The target is an Asp23/Gls24 family envelope stress response protein from Candidatus Nealsonbacteria, or possibly one domain of it.

Target sequence: MARIAVCNLSERELKDTEKIDVIARVVIRAILSIPRIELKKEDISFTFPRDFTGKSEEVSVVITEASFFREKVNSQIRQVLCRRVIEALQPVLRREARNISVEIKRPK

Starting nanobody, numbered sequentially along the chain: EVQLVESGGGLVQAGGSLRLSCVASGIILRDRMMAWYRQPPGNERDWVATIGRRSTNEADSVKGRFTVSRDNAKNTLYLQMNSLEPEDTATYYCWDAYYQIWGQGTLVTVSS

Every structure and binding effect here is a computer prediction, not a measurement.

Problem: Would T50R, G52K and N57F together, all in the binder's CDR2, help or hurt the interaction with the target?

Solution: Hurt, according to the prediction. R50 keeps the hydrogen bond that T50 makes to the backbone of target P91, but brings a positive charge close to target R94. F57 still lies against R94 but cannot hydrogen-bond as N57 does, and K52 only grazes target V22. Binder S55 and D60 also lose hydrogen bonds, although D46 gains one. Charge repulsion and lost bonds may both contribute, but the edits cannot be judged separately. The starting design remains the parent, on which the next mutant is built.

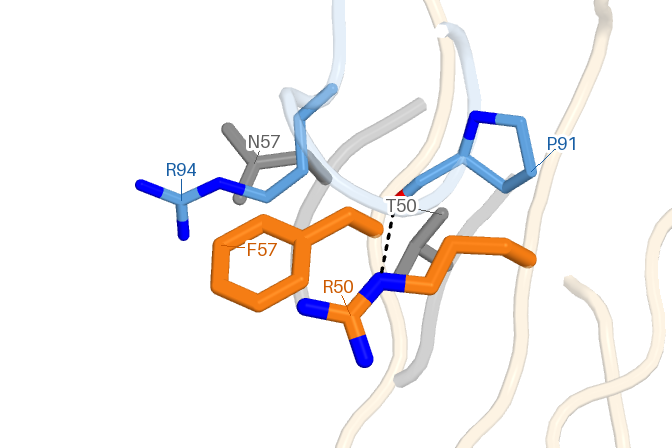
T50R and N57F beside target P91 and R94, with old side chains in gray, new ones in orange and target residues in blue. Each close-up shows one of several predicted models, with close polar atoms joined by dashes; the discussion ignores those that don't recur across predictions.

Problem: How would you describe the impact of T50D on binding?

Solution: Strongly negative, most likely. Binder T50 hydrogen-bonds to the backbone of target P91 and rests against P91 and R94. With aspartate there, no reliable bound structure emerges. An acid might seem a natural partner for R94, but this spot may suit a small, neutral side chain better than a charged one. The parent stays.

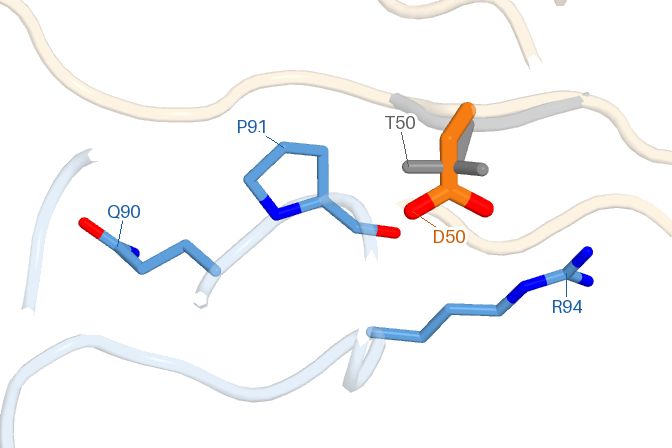
T50D laid onto the parent's pose, with target Q90, P91 and R94.

Problem: Would L29V in CDR1 plus Y98Q in CDR3 make the binder better?

Solution: Probably, yes, and by a large predicted margin. Binder position 29 makes no lasting target contact with either side chain. At 98, the tyrosine leans on R25 in a target helix, whereas the glutamine hydrogen-bonds to R25 through its own backbone. Removing the ring may let CDR3 settle more favorably, though the effect of L29V cannot be separated out. In the framework, Y37 gains contact with target E87 and D46 bonds to target Q90, while W95 in CDR3 loses touch with target V92. This mutant becomes the parent.

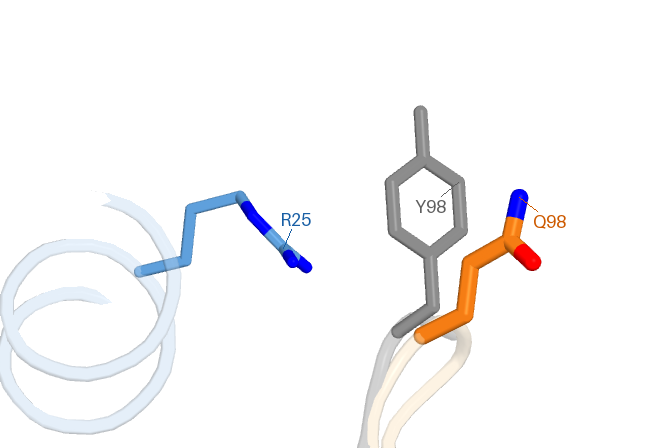
Y98Q next to target R25.

Problem: Will the target be bound less tightly after N57Y?

Solution: Yes, much less tightly, the prediction says. Like the asparagine, binder Y57 both hydrogen-bonds to target R94 and lies against it. However, nearby binder S55 loses its own bond to R94. The larger ring may disturb this part of CDR2, but the contacts explain little of so large a drop. The edit is set aside.

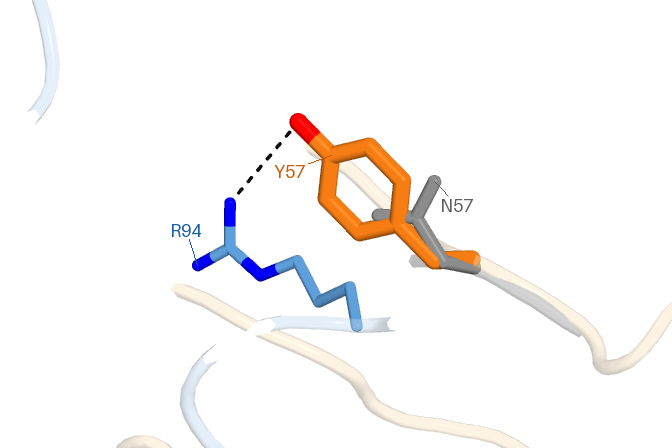
N57Y beside target R94.

Problem: Would R53K in CDR2 help or hurt the interaction with the target?

Solution: Neither, really, as modelled. Binder R53 forms a salt bridge with target E18, while the shorter lysine keeps the charge but finds no steady partner. That bridge therefore seems to contribute little. The parent keeps R53.

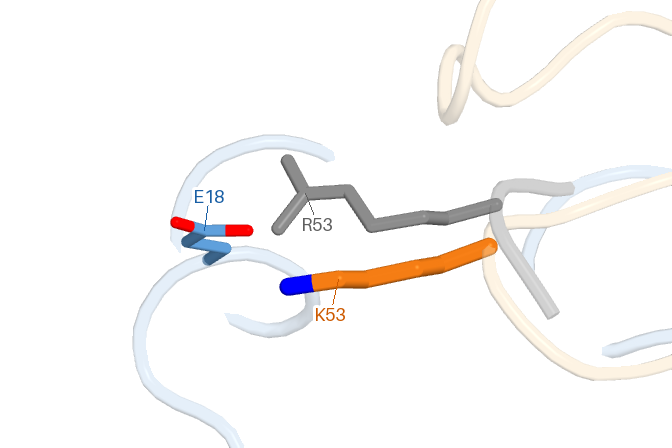
R53K and target E18.

Problem: How would you describe the impact of G52L on binding?

Solution: Most likely very negative. Glycine and leucine at this CDR2 position both just brush target R94, so the contacts do not account for the result. Leucine adds a bulky hydrophobic group with no new partner, which may suit the loop poorly. The parent is unchanged.

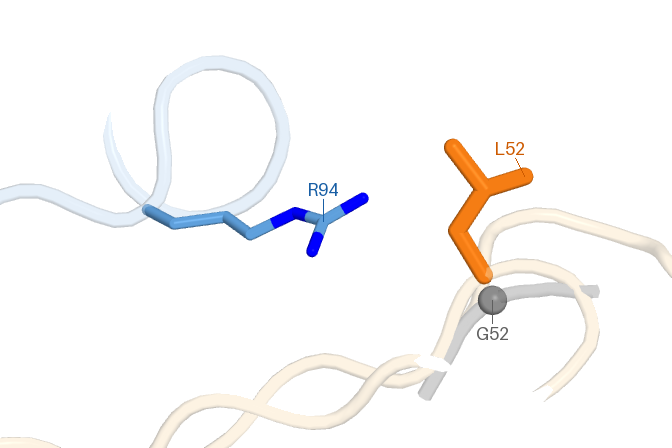
G52L near target R94.

Problem: Would S55H in CDR2 plus A97F in CDR3 make the binder better?

Solution: Probably not; it looks far worse in the prediction. In the parent, binder S55 hydrogen-bonds to target R94, and binder A97 lightly touches target V22 and R25. The mutant cannot be placed on the target with confidence. Both edits replace a small side chain with a ring, so crowding is plausible at either site. Neither edit is kept.

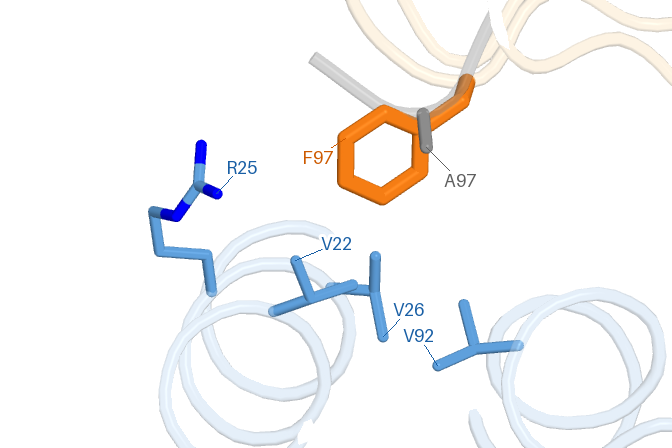
A97F among target V22, R25, V26 and V92.

Problem: Will the target be bound less tightly after R54K?

Solution: No, it is expected to be held about equally tightly. Neither residue at this CDR2 position makes a steady target contact, and the charge is preserved, so there is little to gain or lose. The parent keeps R54.

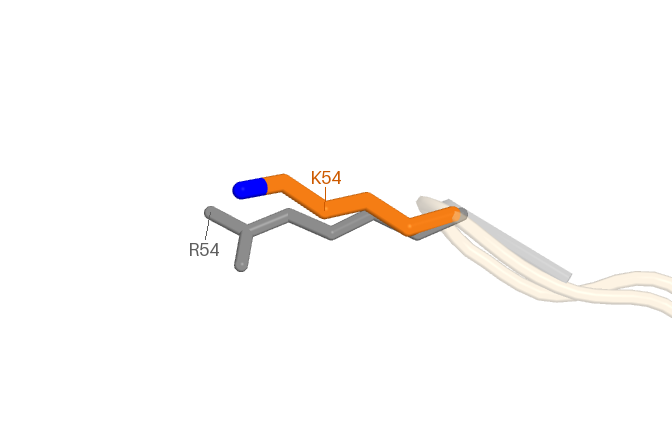
R54K, with no target residue close enough to draw.

Problem: Would T56V, A59Y and Q98Y together help or hurt the interaction with the target?

Solution: They are predicted to hurt a great deal. In CDR2, V56 loses the threonine's faint contact with target R94, and Y59 loses the alanine's contact with target E96. Binder S55 and N57 also let go of R94, although binder E58 gains a salt bridge to it. In CDR3, Y98 again leans on target R25 in place of the backbone hydrogen bond. Either loop could be responsible, and the parent stands.

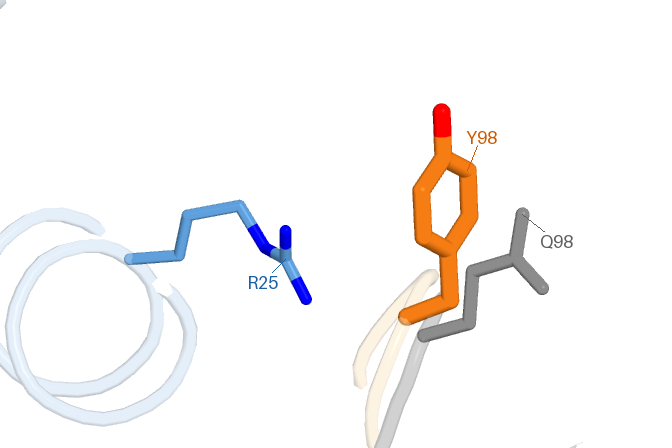
Q98Y next to target R25.

Problem: How would you describe the impact of T50Q on binding?

Solution: Strongly negative, in all likelihood. Binder Q50 preserves the hydrogen bond to the backbone of target P91, but rests on P91 instead of R94. Binder M33 leaves target V92, and binder S55 and D60 lose hydrogen bonds to target R94 and E96. New contacts from framework residues D46, S61 and W102 apparently do not compensate. Together with the arginine and aspartate results, this suggests that threonine's compact, neutral shape matters. T50 stays.

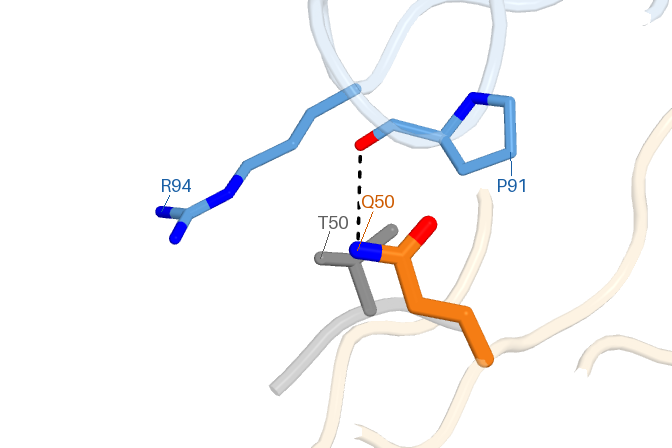
T50Q beside target P91 and R94.

Problem: Would Q100W in CDR3 make the binder better?

Solution: Probably not; the predicted binding is worse. Binder Q100 lies against target V26 and R29. Tryptophan keeps both contacts and reaches target A88, while framework E44 gains contact with target R83. Touching more of the target does not guarantee a better fit, and the ring may be too large for this helical surface. The parent is retained.

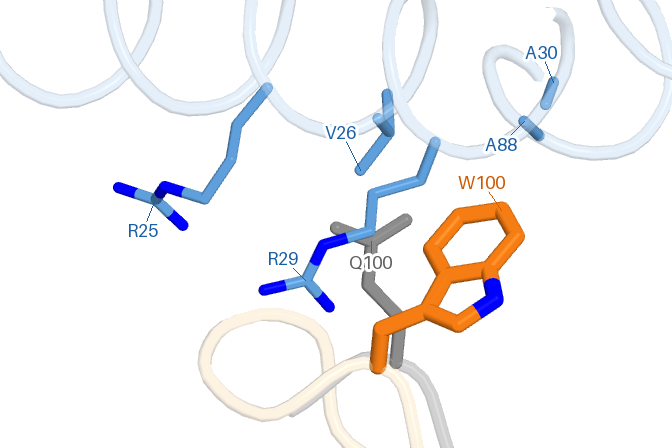
Q100W with target R25, V26, R29, A30 and A88.

Problem: Will the target be bound less tightly after G52L plus R53Y?

Solution: Yes, far less tightly, by prediction. The parent's light touch from G52 to target R94 and its salt bridge from R53 to target E18 give way to a complex too uncertain to interpret. G52L alone already causes a large predicted loss, so this says little about R53Y. Both edits are discarded.

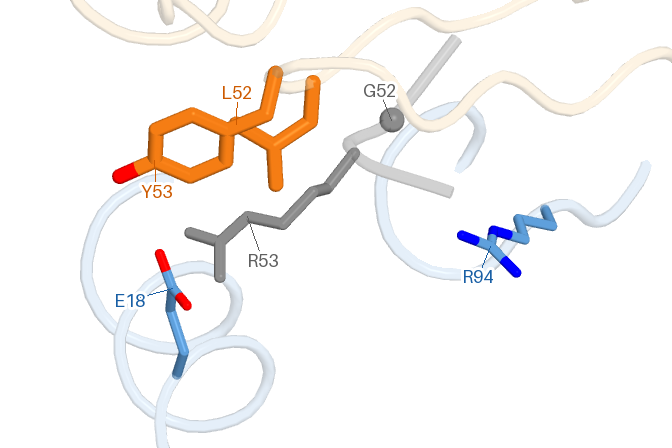
G52L and R53Y with target E18 and R94.

Problem: Would R30S, N57Y and Q100V together help or hurt the interaction with the target?

Solution: Help, as computed. Binder V100 keeps the glutamine's contacts with target V26 and R29 and adds R25, while the backbone of binder A97 gains a hydrogen bond to R25. A compact hydrophobic side chain plausibly suits V26 and the carbon stems of these arginines. Position 30 in CDR1 has no steady contact before or after, though R30S removes a positive charge from a binder facing an arginine-rich site. Y57 rests on target R94, but neither it nor S55 hydrogen-bonds there now. Since N57Y alone fares badly, the other edits probably offset it or change its effect. All three pass into the new parent.

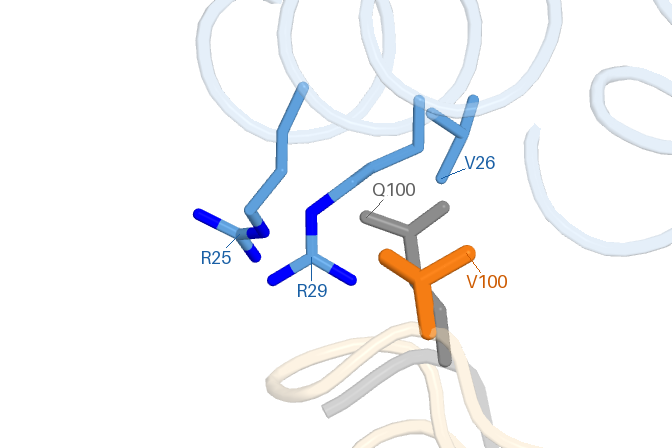
Q100V against target R25, V26 and R29.

Problem: How would you describe the impact of A59H plus V100Q on binding?

Solution: Very negative, most likely. In the parent, binder A59 just reaches target E96, and V100 lies across target R25, V26 and R29. The mutant has no dependable bound arrangement. Giving up the valine may matter, but earlier parents sit on the target with Q100, so the added bulk at 59 is also suspect. The parent is unchanged.

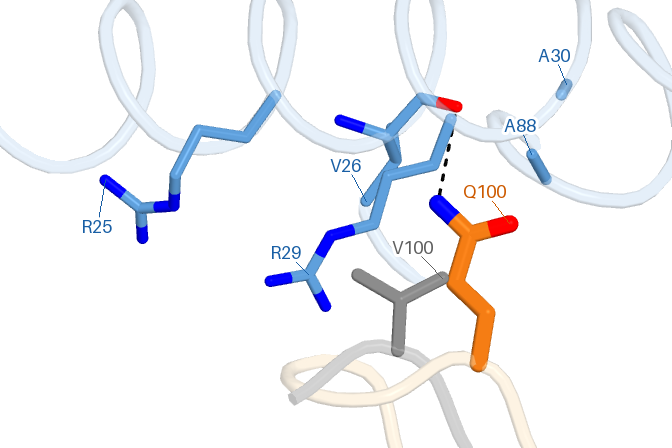
V100Q with target R25, V26, R29, A30 and A88.

Problem: Would Y57V, Y99R and V100A make the binder better?

Solution: Probably not; the modelled result is much worse, with no trustworthy complex. In the parent, Y57 rests on target R94, the backbone of Y99 bonds to target R29, and V100 covers the neighboring helix surface. The mutant shrinks two contacting side chains and adds a positive charge near target arginines, any of which could be costly. None of the edits is kept.

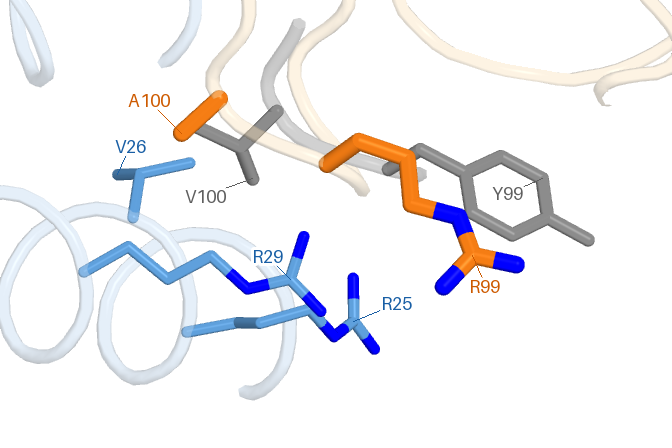
V100A and Y99R near target R25, V26 and R29.

Problem: Will the target be bound less tightly after Y57W, Y99F and V100A?

Solution: Yes, a large weakening is predicted, and again the binder's placement is uncertain. The same contacts with target R94, R25, V26 and R29 are at stake, but binder positions 57 and 99 stay aromatic and no charge is added. V100A is shared with the previous mutant, which hints that alanine is too small, without isolating it as the cause. The parent stays.

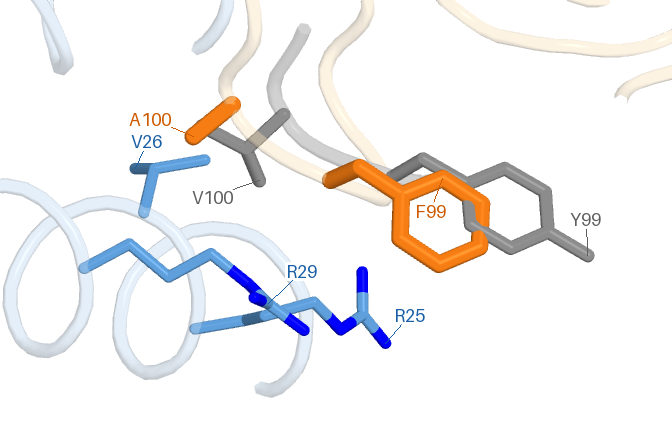
V100A and Y99F near target R25, V26 and R29.

Problem: Would G52D help or hurt the interaction with the target?

Solution: It is expected to help. Neither glycine nor aspartate at this CDR2 position makes a steady target contact here, so no direct bond explains the gain. The negative charge may complement the arginine-rich site from a distance, or favor a useful loop shape, in a way that leucine does not. The edit is kept.

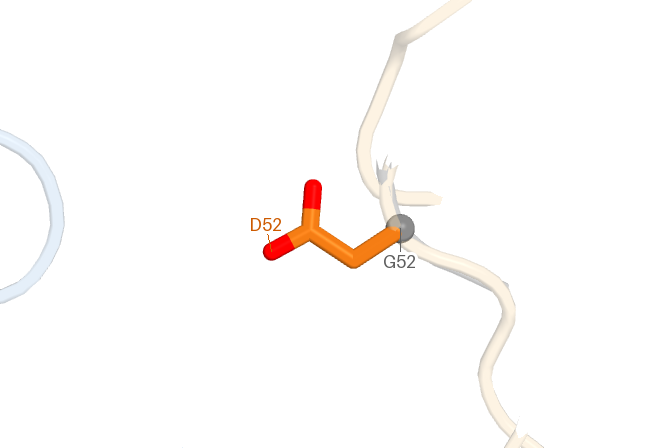
G52D, with no target residue near enough to draw.

This last mutant is the best design overall. It carries L29V, R30S, G52D, N57Y, Y98Q and Q100V, is predicted to bind far better than the starting nanobody, and has a confidently modelled interface.

Final sequence: EVQLVESGGGLVQAGGSLRLSCVASGIIVSDRMMAWYRQPPGNERDWVATIDRRSTYEADSVKGRFTVSRDNAKNTLYLQMNSLEPEDTATYYCWDAQYVIWGQGTLVTVSS

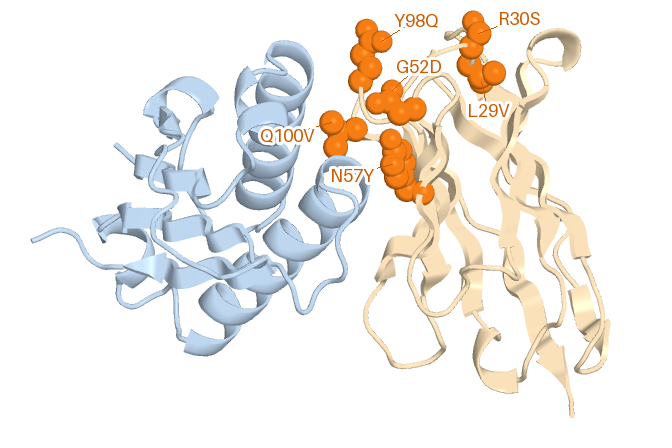
The whole final complex, with the target in pale blue, the binder in pale orange and side chains that differ from the start as orange spheres.

What does this target want from a binder? Along the helix bearing target R25, V26 and R29, the predictions favor a CDR3 that offers backbone hydrogen bonds from positions 97 to 99, with a compact hydrophobic residue at 100. The best design has glutamine at 98 and valine at 100, though each arrives with other edits.

Around target P91 and V92, the favored designs keep the hydrophobic or aromatic binder residues M33, Y37, W47 and W95, plus the small, neutral T50 bonded to the P91 backbone. Binder Y57 rests on target R94, but is favored only in combination. The framework supplies polar partners: binder E44 pairs with target R83, R45 with E87, D46 with Q90, and D60 with R98. Of the residues in this paragraph, only 50 and 57 are varied, so the others' importance is inferred from their contacts.

The predictions also favor aspartate at binder position 52 and tolerate lysine at 53 or 54. They argue against replacing T50 with a longer or charged residue, against leucine at 52 and against tryptophan at 100. Less certainly, they discourage rings at 55, 59 and 97 and alanine at 100, which appear only alongside other edits.